Client: What is the target, and where is the site?

Consultant: It is subunit IIA of a PTS sugar transporter from Tatumella. The site combines a helical face with neighbouring loops, and includes both nonpolar and acidic side chains.

Client: Here is the target sequence: MLSDYLNNDRIRVCDRLDNWQQAIELAGEPLLREGVISRRYIEEIIAEHRRTGPYYVLAPGVAMPHSRPENGSHGIGLSLLVVKDGVAFGSDGNDPVRLIFLLAAKDADSHISLISSLAELLDDEDNIAQLASGDPDVLHSLIRRY

And the starting 80-residue minibinder: MRRKRNHRLALAIIKEFFSIYIKSSDLNKEKAERIIEALEKLAEKMRRKYGGSDPEFDEEVQKALDDLREIFKRLRKRAQ

Folding the sequences together gives this model.
């Protein structure tokens, strides 16, 4: 169940942010606070973005920031940050980003249900639009279905 | 009337998740085989959701599997 990974403490909604770096830091904060990732994990995502561009922006409006487990992932975790007004990440054709799913993973075969649920959620464009609205009741209802 | 689907995003999520494990310093043949099997099982689960057949989806899945197998071959060469 996706809700086993995206509980209330791991979902944040805001109206606007100044830039992509602030978005990455804010998206990572729940997992950092819980000890799922280290600060280095967040720093390495930002550093790689500066070197090679926003490699983790996967579709119009949707980003999945991640790094190698050895950069400071201590387990599997997922957080969602919704930025209602969107944030420019410098992605060609995919800006602005409104859905930021920060992913920490260490072992694929133990956590395939997480990735299955996330892929099923985002395979539906109506779901993407509803998540981007930032309505807490809509967010929780959708996440519980997957 | 067909639902509007975002197969490319769904597969991109799957590929990016598994690429994390392929980049792992402890990757071996057994783990690589489990990763490929997991992608195949996930693709089959999603295919059932569509009522059994979606040629565009099947093509994207095959491309994803081929990409992962090629990455594994390159990592094995470097380990030797």
């Amino acid at each position: 169940m996706l809700s086993d990974y995206l509980n209330n403490d791991r979902i944040r909604v805001c109206d606007r942010l100044d830039n992509w770096q602030q978005a990455i830091e804010l998206a990572g904060e729940p997992l950092l606070r819980e000890g799922v990732i280290s600060r280095r994990y967040i720093e390495e995502i930002i550093a790689e973005h500066r070197r090679t561009g926003p490699y983790y922006v996967l579709a119009p409006g949707v980003a999945m920031p991640h790094s190698r487990p050895e950069n400071g992932s201590h387990g599997i975790g997922l957080s969602l940050l919704v930025v209602k007004d969107g944030v420019a990440f410098g992605s060609d054709g995919n800006d602005p980003v409104r859905l930021i799913f920060l992913l920490a993973a260490k072992d694929a075969d133990s956590h395939i249900s997480l990735i299955s649920s996330l892929a099923e959620l985002l395979d539906d464009e109506d779901n993407i639009a509803q998540l981007a609205s930032g309505d807490p009741d809509v967010l929780h209802s959708l996440i519980r279905r997957y | 009337m067909r639902r509007k689907r975002n197969h490319r995003l769904a597969l991109a999520i799957i590929k990016e998740f598994f690429s994390i494990y392929i980049k792992s310093s402890d990757l071996n043949k057994e783990k690589a085989e489990r990763i490929i099997e997991a992608l195949e099982k996930l693709a089959e689960k999603m295919r059932r959701k569509y009522g059994g057949s979606d040629p565009e989806f099947d093509e994207e899945v095959q491309k994803a599997l081929d990409d992962l197998r090629e990455i594994f071959k390159r990592l094995r060469k470097r380990a030797q």

Consultant: The structures and binding outcomes here come from computational prediction, not measurement. Every replacement is in the binder, and each design is built on, and compared with, the best design so far.

Client: What happens with Arg5→Glu/Asn6→Phe?

Consultant: Expect a much weaker binder, so the starting design stays. In the N-terminal loop, Arg5 forms a salt bridge with target Asp123, and Asn6 a backbone hydrogen bond. The variant cannot be placed reliably; glutamate facing an acidic patch may contribute.

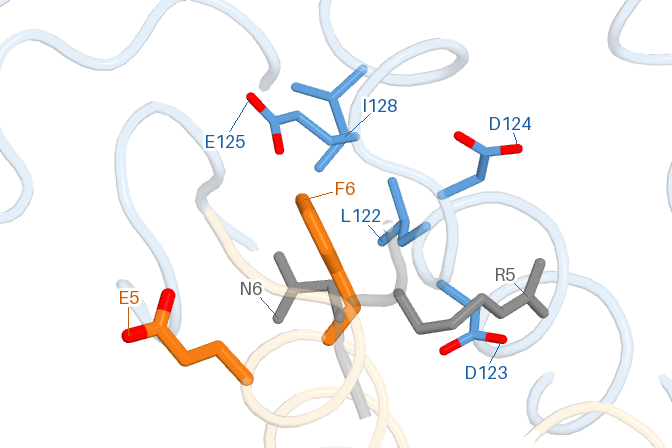
Arg5→Glu/Asn6→Phe near target Asp123 and Glu125, with old side chains gray, new ones orange and target residues blue. In every panel, a dashed line is a polar contact in that particular model; a bond that most other predictions lack is treated as absent in the text.

Client: And His7→Lys/Phe17→Tyr?

Consultant: This is expected to be a stronger binder and becomes the best design so far. Both sit in the first helix. Lys7 gives up histidine's hydrogen bonds to target Asp123. Tyr17 keeps phenylalanine's contact with target Ala108 and Ile115 and adds hydrogen bonds to the backbone of Asp107 and Ala108. Its hydroxyl plausibly helps, though neither replacement is tested alone.

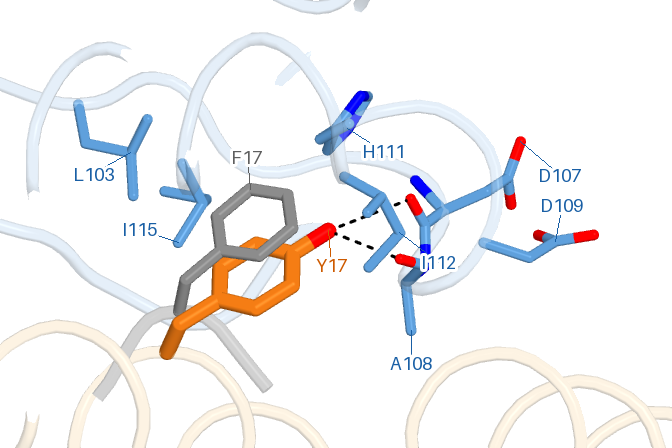
Phe17→Tyr among target Asp107, Ala108, His111 and Ile115.

Client: What about Arg3→Glu/Leu9→Ala?

Consultant: A weaker binder is expected, and it is set aside. Loop residue 3 loses its salt bridge to target Asp124. In the first helix, Leu9 nestles against target Leu58, Ala59, Val62 and Leu122, a nonpolar patch that alanine hardly reaches.

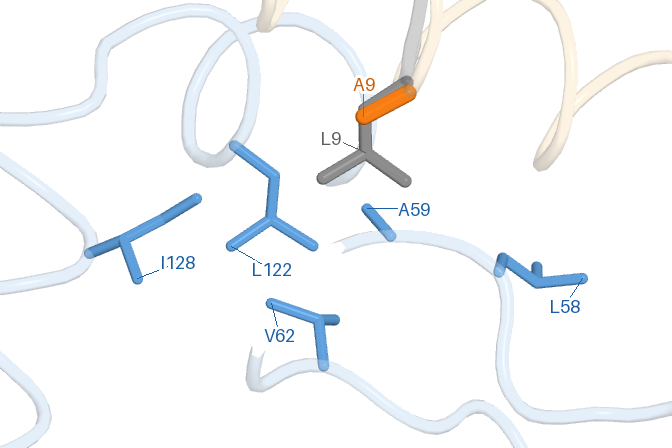
Leu9→Ala beside target Leu58, Ala59, Val62 and Leu122.

Client: How does Leu9→Met/Lys49→Glu fare?

Consultant: It is expected to bind much more weakly and is dropped. No dependable arrangement emerges. Methionine may fit Leu9's patch poorly, or glutamate in the second helix may be repelled by target Glu120 and Asp123, which Lys49 skims.

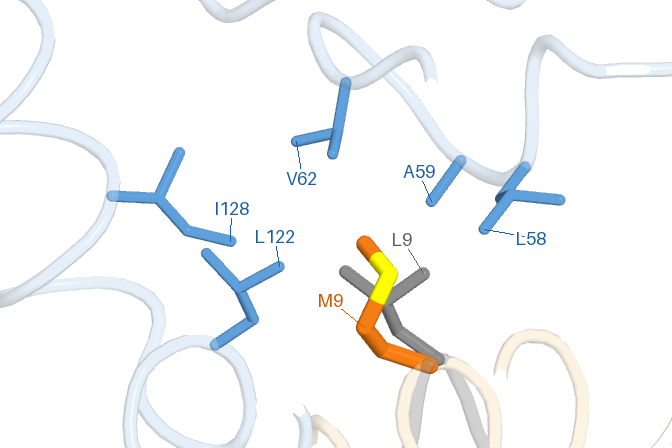
Leu9→Met beside target Leu58, Val62 and Leu122.

Client: And Lys4→Arg/Asn6→Lys?

Consultant: The prediction is a much weaker binder, so neither is kept. Lys4 and Asn6 make backbone hydrogen bonds to target Glu125 and Asp123 respectively. Their replacements hold no lasting contact, and neighbouring salt bridges vanish. Positive charge alone apparently cannot secure this loop.

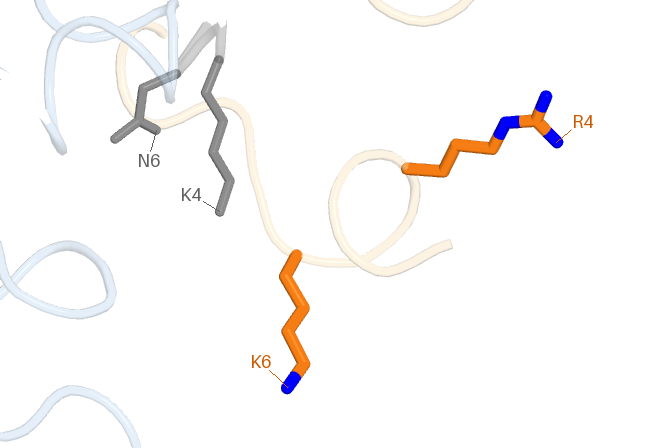
Lys4→Arg/Asn6→Lys, with the old binder laid onto the new pose and no target residue close enough to draw.

Client: What does Lys23→Asp/Lys49→Arg do?

Consultant: It gives an expected stronger binder, now the best design so far. Loop residue 23 only grazes target Arg68 either way. Arg49, however, forms salt bridges with target Glu120 and Asp123, which lysine merely approaches. Its broad guanidinium group may explain the gain, although the replacements come together.

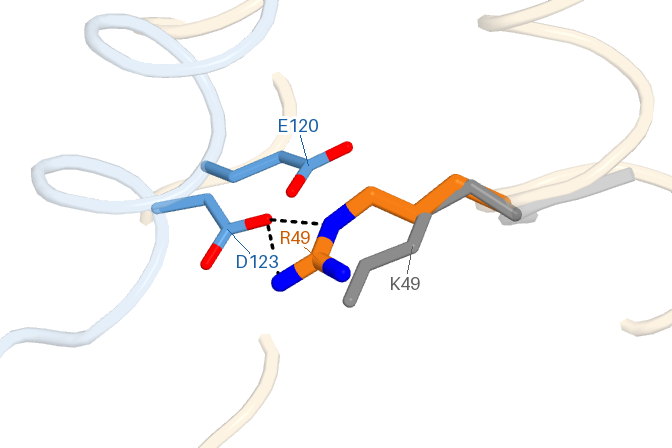
Lys49→Arg facing target Glu120 and Asp123.

Client: What about Arg5→Lys/Ala38→Gly?

Consultant: This should be a weaker binder by prediction, and is not kept. Neither residue at position 5 holds the target steadily here. In the second helix, Ala38 rests against target Asp109 and Ile112; glycine loses most of that contact and may also loosen the helix.

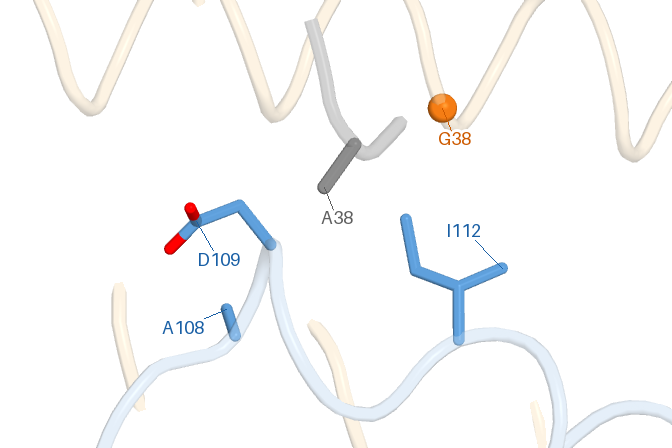
Ala38→Gly near target Asp109 and Ile112.

Client: And Arg3→Glu/Ser24→Thr?

Consultant: A much weaker binder is expected, so it is discarded. Arg3 has no regular partner at this stage, while Ser24, in the loop between helices, hydrogen-bonds to target Glu70. The variant's placement is uncertain, and since threonine keeps a hydroxyl, the old contacts offer little explanation.

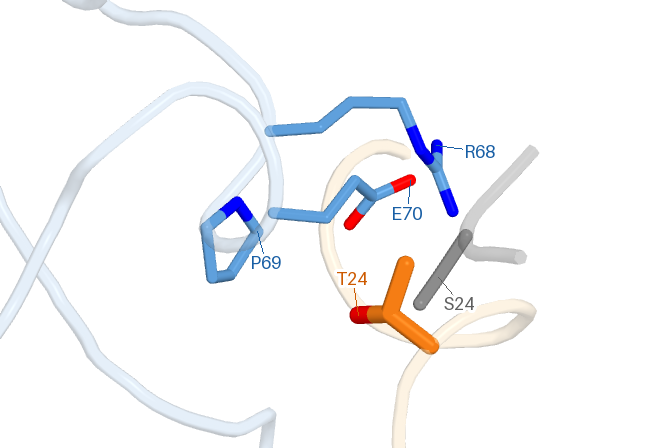
Ser24→Thr near target Arg68, Pro69 and Glu70.

Client: How about Tyr17→Lys/Ser19→Ala?

Consultant: This pair is expected to make a much weaker binder and is dropped. No trustworthy complex is predicted. Ser19, in the first helix, has no steady partner, so suspicion falls on trading Tyr17's ring for a flexible, charged chain against target Ala108, His111 and Ile115.

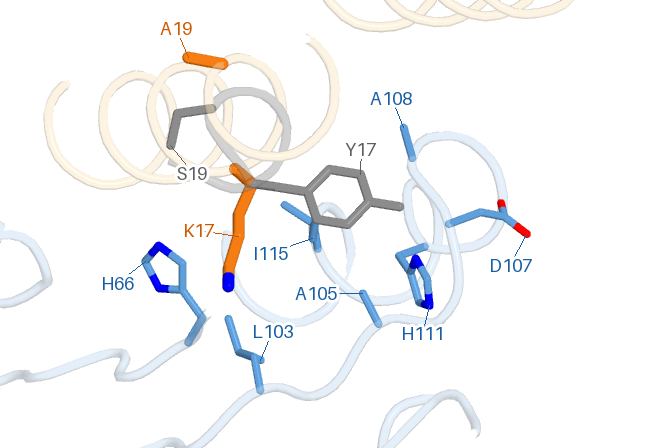
Tyr17→Lys/Ser19→Ala near target Ala108, His111 and Ile115.

Client: What comes of Asn6→Asp/Glu16→Ser?

Consultant: Expect a much weaker binder; neither carries forward. Asp6 bonds to the backbone of target Asp123 but loses asparagine's hydrogen bond to Glu125. In the first helix, Glu16 lies along target Leu58 and Met64 and hydrogen-bonds to His66. Serine seems too short for either job.

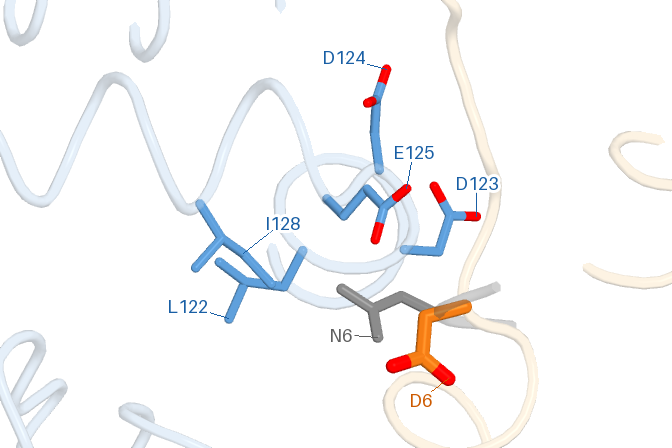
Asn6→Asp near target Asp123, Asp124 and Glu125.

Client: And Lys4→Arg/Leu42→Met?

Consultant: The model expects a stronger binder, making this the best design so far. Lys4 has no steady contact at this point, whereas Arg4 lies against target Glu125 with a backbone hydrogen bond. In the second helix, Met42 touches target Ile112 as leucine does, and binder Phe18 joins it. Arg4 fares poorly alongside Lys6, so any benefit probably depends on context.

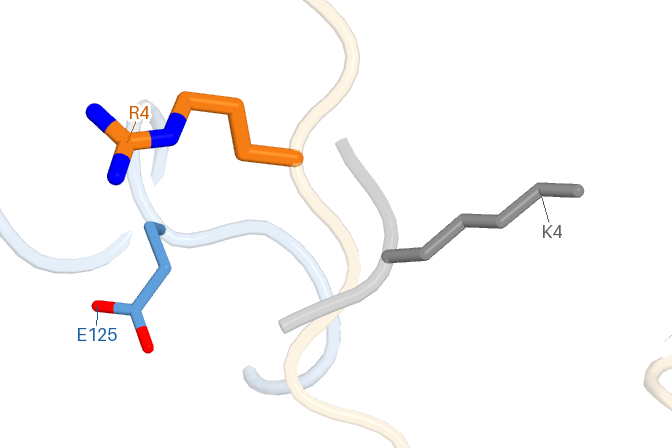
Lys4→Arg beside target Glu125, with the old binder laid onto the new pose.

Client: What about Lys7→Tyr/Ile13→Val?

Consultant: It is expected to be a much weaker binder and is set aside. Tyr7 gains a backbone hydrogen bond to target Asp123, which Lys7 only brushes. In the first helix, Ile13 contacts target Met64, Ala119 and Leu122; valine keeps Met64 but shifts toward Leu58 and Leu118. Binder Ser24 also loses target Glu70, suggesting the binder sits differently.

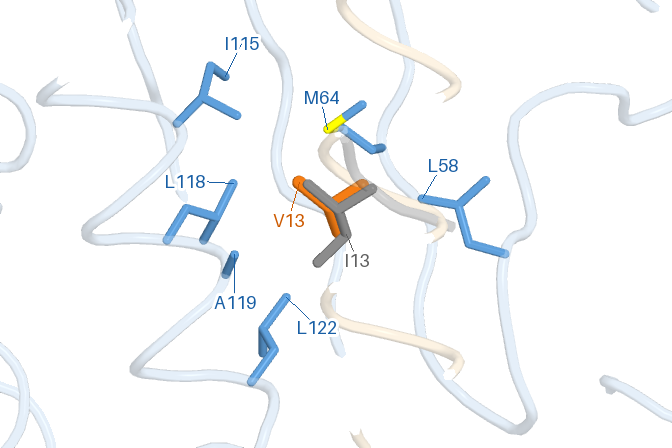
Ile13→Val among target Leu58, Met64, Leu118, Ala119 and Leu122.

Client: And Glu16→His/Arg34→Lys?

Consultant: A much weaker binder is predicted, so both are dropped. Lys34, in the second helix, preserves arginine's salt bridge to target Asp109. His16 still hydrogen-bonds to target His66 but leaves Met64, and binder Ser24 and Ser25 release target Glu70. Keeping the local polar bonds seems insufficient.

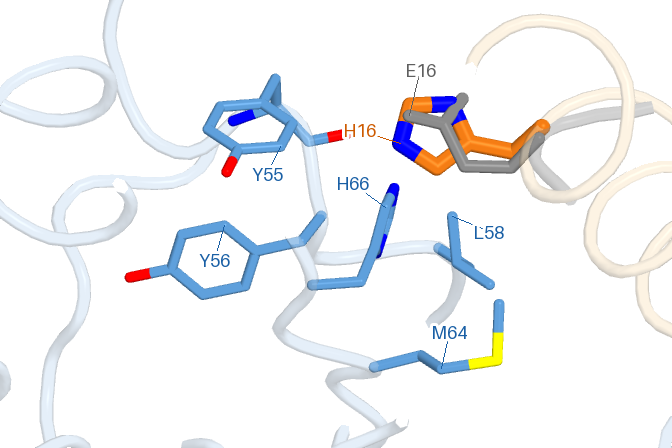
Glu16→His near target Leu58, Met64 and His66.

Client: How does Ala10→Gly/Ser25→Asn do?

Consultant: It is expected to bind far more weakly and is not kept. Ala10, in the first helix, meets target Ala119, and loop residue Ser25 hydrogen-bonds to target Glu70. The variant has no reliable placement; losing the methyl group or disturbing the loop could be responsible.

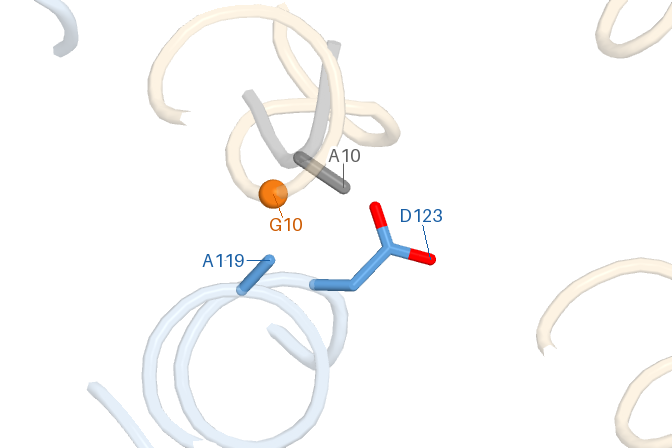
Ala10→Gly near target Ala119 and Asp123.

Client: What about Lys7→Tyr/Ile20→Met?

Consultant: The expectation is a much weaker binder, and it is discarded. Tyr7 lacks even lysine's glancing contact with target Asp123. Ile20, in the first helix, touches target His66 and Ala105, while methionine retains only His66. A branched side chain may fit better there.

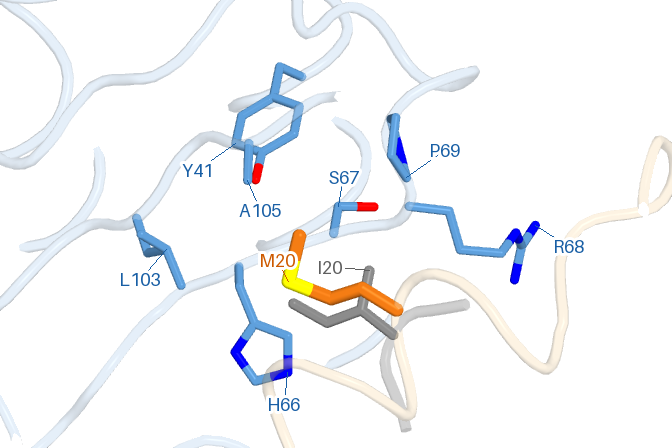
Ile20→Met near target His66, Pro69 and Ala105.

Client: And Ile13→Val/Asp26→Tyr?

Consultant: This is expected to be a weaker binder and is left behind. Loop residue Asp26 sits near the like charge of target Glu70, and tyrosine replaces that with contact to Pro69 and Glu70. But Val13 loses target Met64 and Leu122. Both valine designs lose Leu122, hinting that isoleucine's extra reach matters.

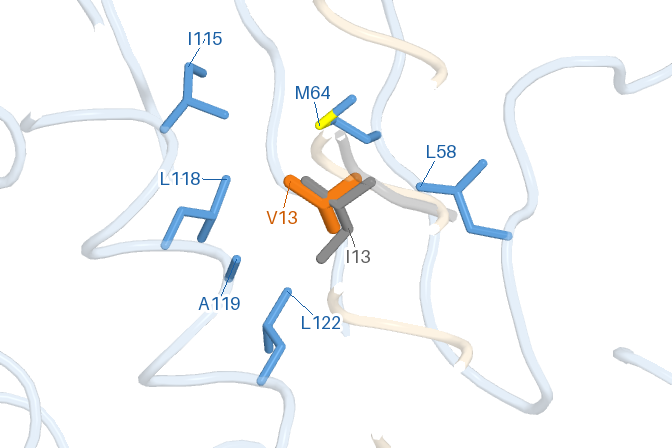
Ile13→Val near target Met64, Leu118, Ala119 and Leu122.

Client: What does Lys7→Tyr/Glu16→His give?

Consultant: An expected much weaker binder, which is dropped. Tyr7 makes a backbone hydrogen bond to target Asp123, but His16 turns from target Met64 and His66 toward Tyr55, and binder Tyr17 loses target Ala108. Every replacement of Glu16 loosens contact with Met64, though none is tested alone.

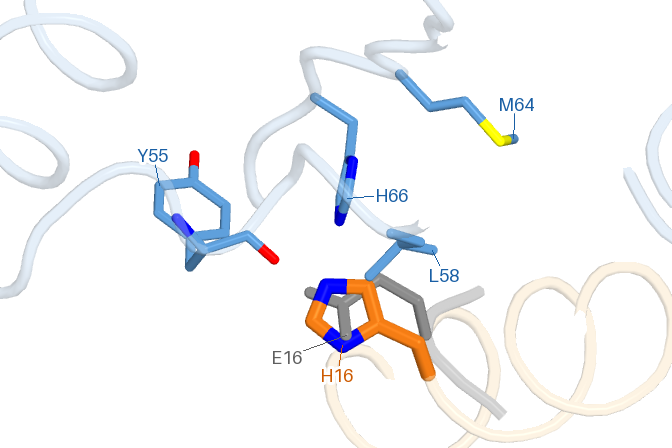
Glu16→His among target Tyr55, Leu58, Met64 and His66.

Client: How about Lys29→Val/Ala38→Asp?

Consultant: Expect a much weaker binder, so neither stays. Position 29, in the second helix, has no steady target contact either way. Asp38 keeps target Ile112 but loses alanine's contact with Asp109. A carboxylate probably suits neither that nonpolar neighbour nor the acidic one.

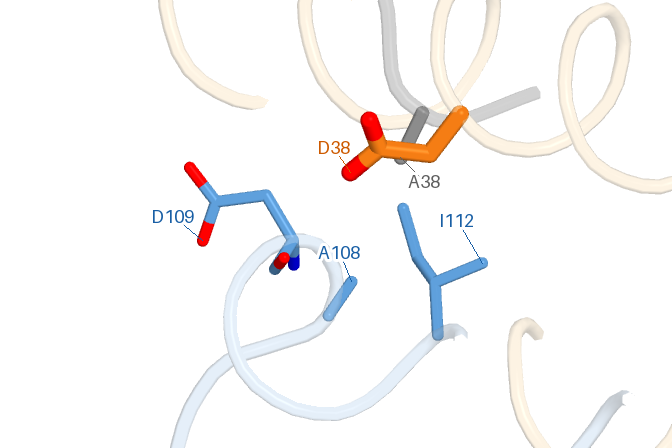
Ala38→Asp near target Ala108, Asp109 and Ile112.

Client: And Asp26→Glu/Met42→Arg?

Consultant: The model expects a much weaker binder, and it is set aside. The complex cannot be predicted with confidence. Glu26 retains the negative charge that Asp26 holds near target Glu70, while Arg42 puts a charge where methionine meets target Ile112, perhaps the larger problem.

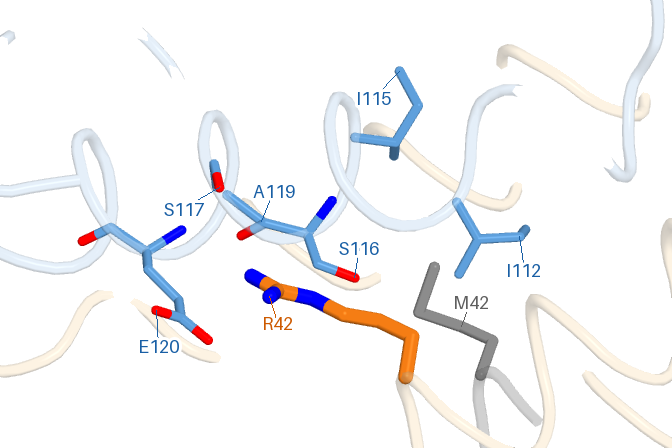
Asp26→Glu/Met42→Arg is shown at position 42, near target Ile112, Ser116 and Glu120, with the variant laid onto the earlier design's pose.

Client: Which design is best overall?

Consultant: The one carrying Lys4→Arg/His7→Lys/Phe17→Tyr/Lys23→Asp/Leu42→Met/Lys49→Arg. It is expected to be a much stronger binder than the start, with a confidently predicted interface.

Its sequence is: MRRRRNKRLALAIIKEYFSIYIDSSDLNKEKAERIIEALEKMAEKMRRRYGGSDPEFDEEVQKALDDLREIFKRLRKRAQ

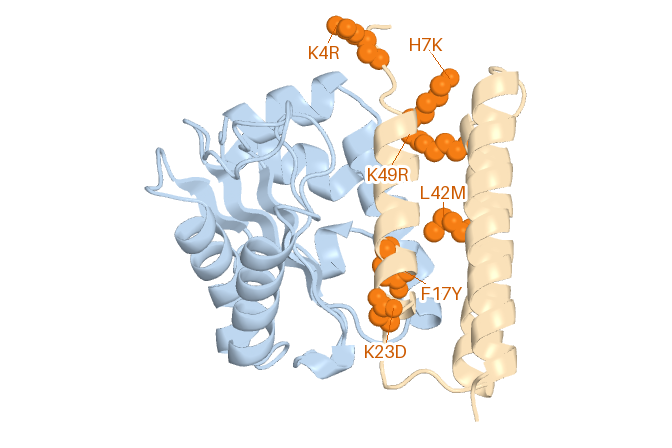
The whole final complex, with the target pale blue, the binder pale orange and side chains that differ from the start as orange spheres.

Client: So what does this target want from a binder?

Consultant: The predictions favor a close nonpolar fit along the first helix: Leu9 and Ile13 against the target patch around Leu58, Met64 and Leu122, Ala10 against Ala119, and Ile20 against His66 and Ala105. Binder Glu16 supplies length and a hydrogen bond to target His66, and Tyr17 a ring plus a bond to the target's Ala108 backbone. Beside target Ile112, they favor alanine at binder position 38 and a nonpolar chain such as methionine at 42.

Around that core, the target's acids suit binder Arg34 at Asp109, Arg49 at Glu120 and Asp123, Arg4 and Asn6 at Glu125, and Ser24 and Ser25 at Glu70. The predictions discourage shrinking the core side chains, putting charges against nonpolar surfaces, and adding acids to the N-terminal loop or position 49. Because the replacements come in pairs, each preference for a single position remains an inference.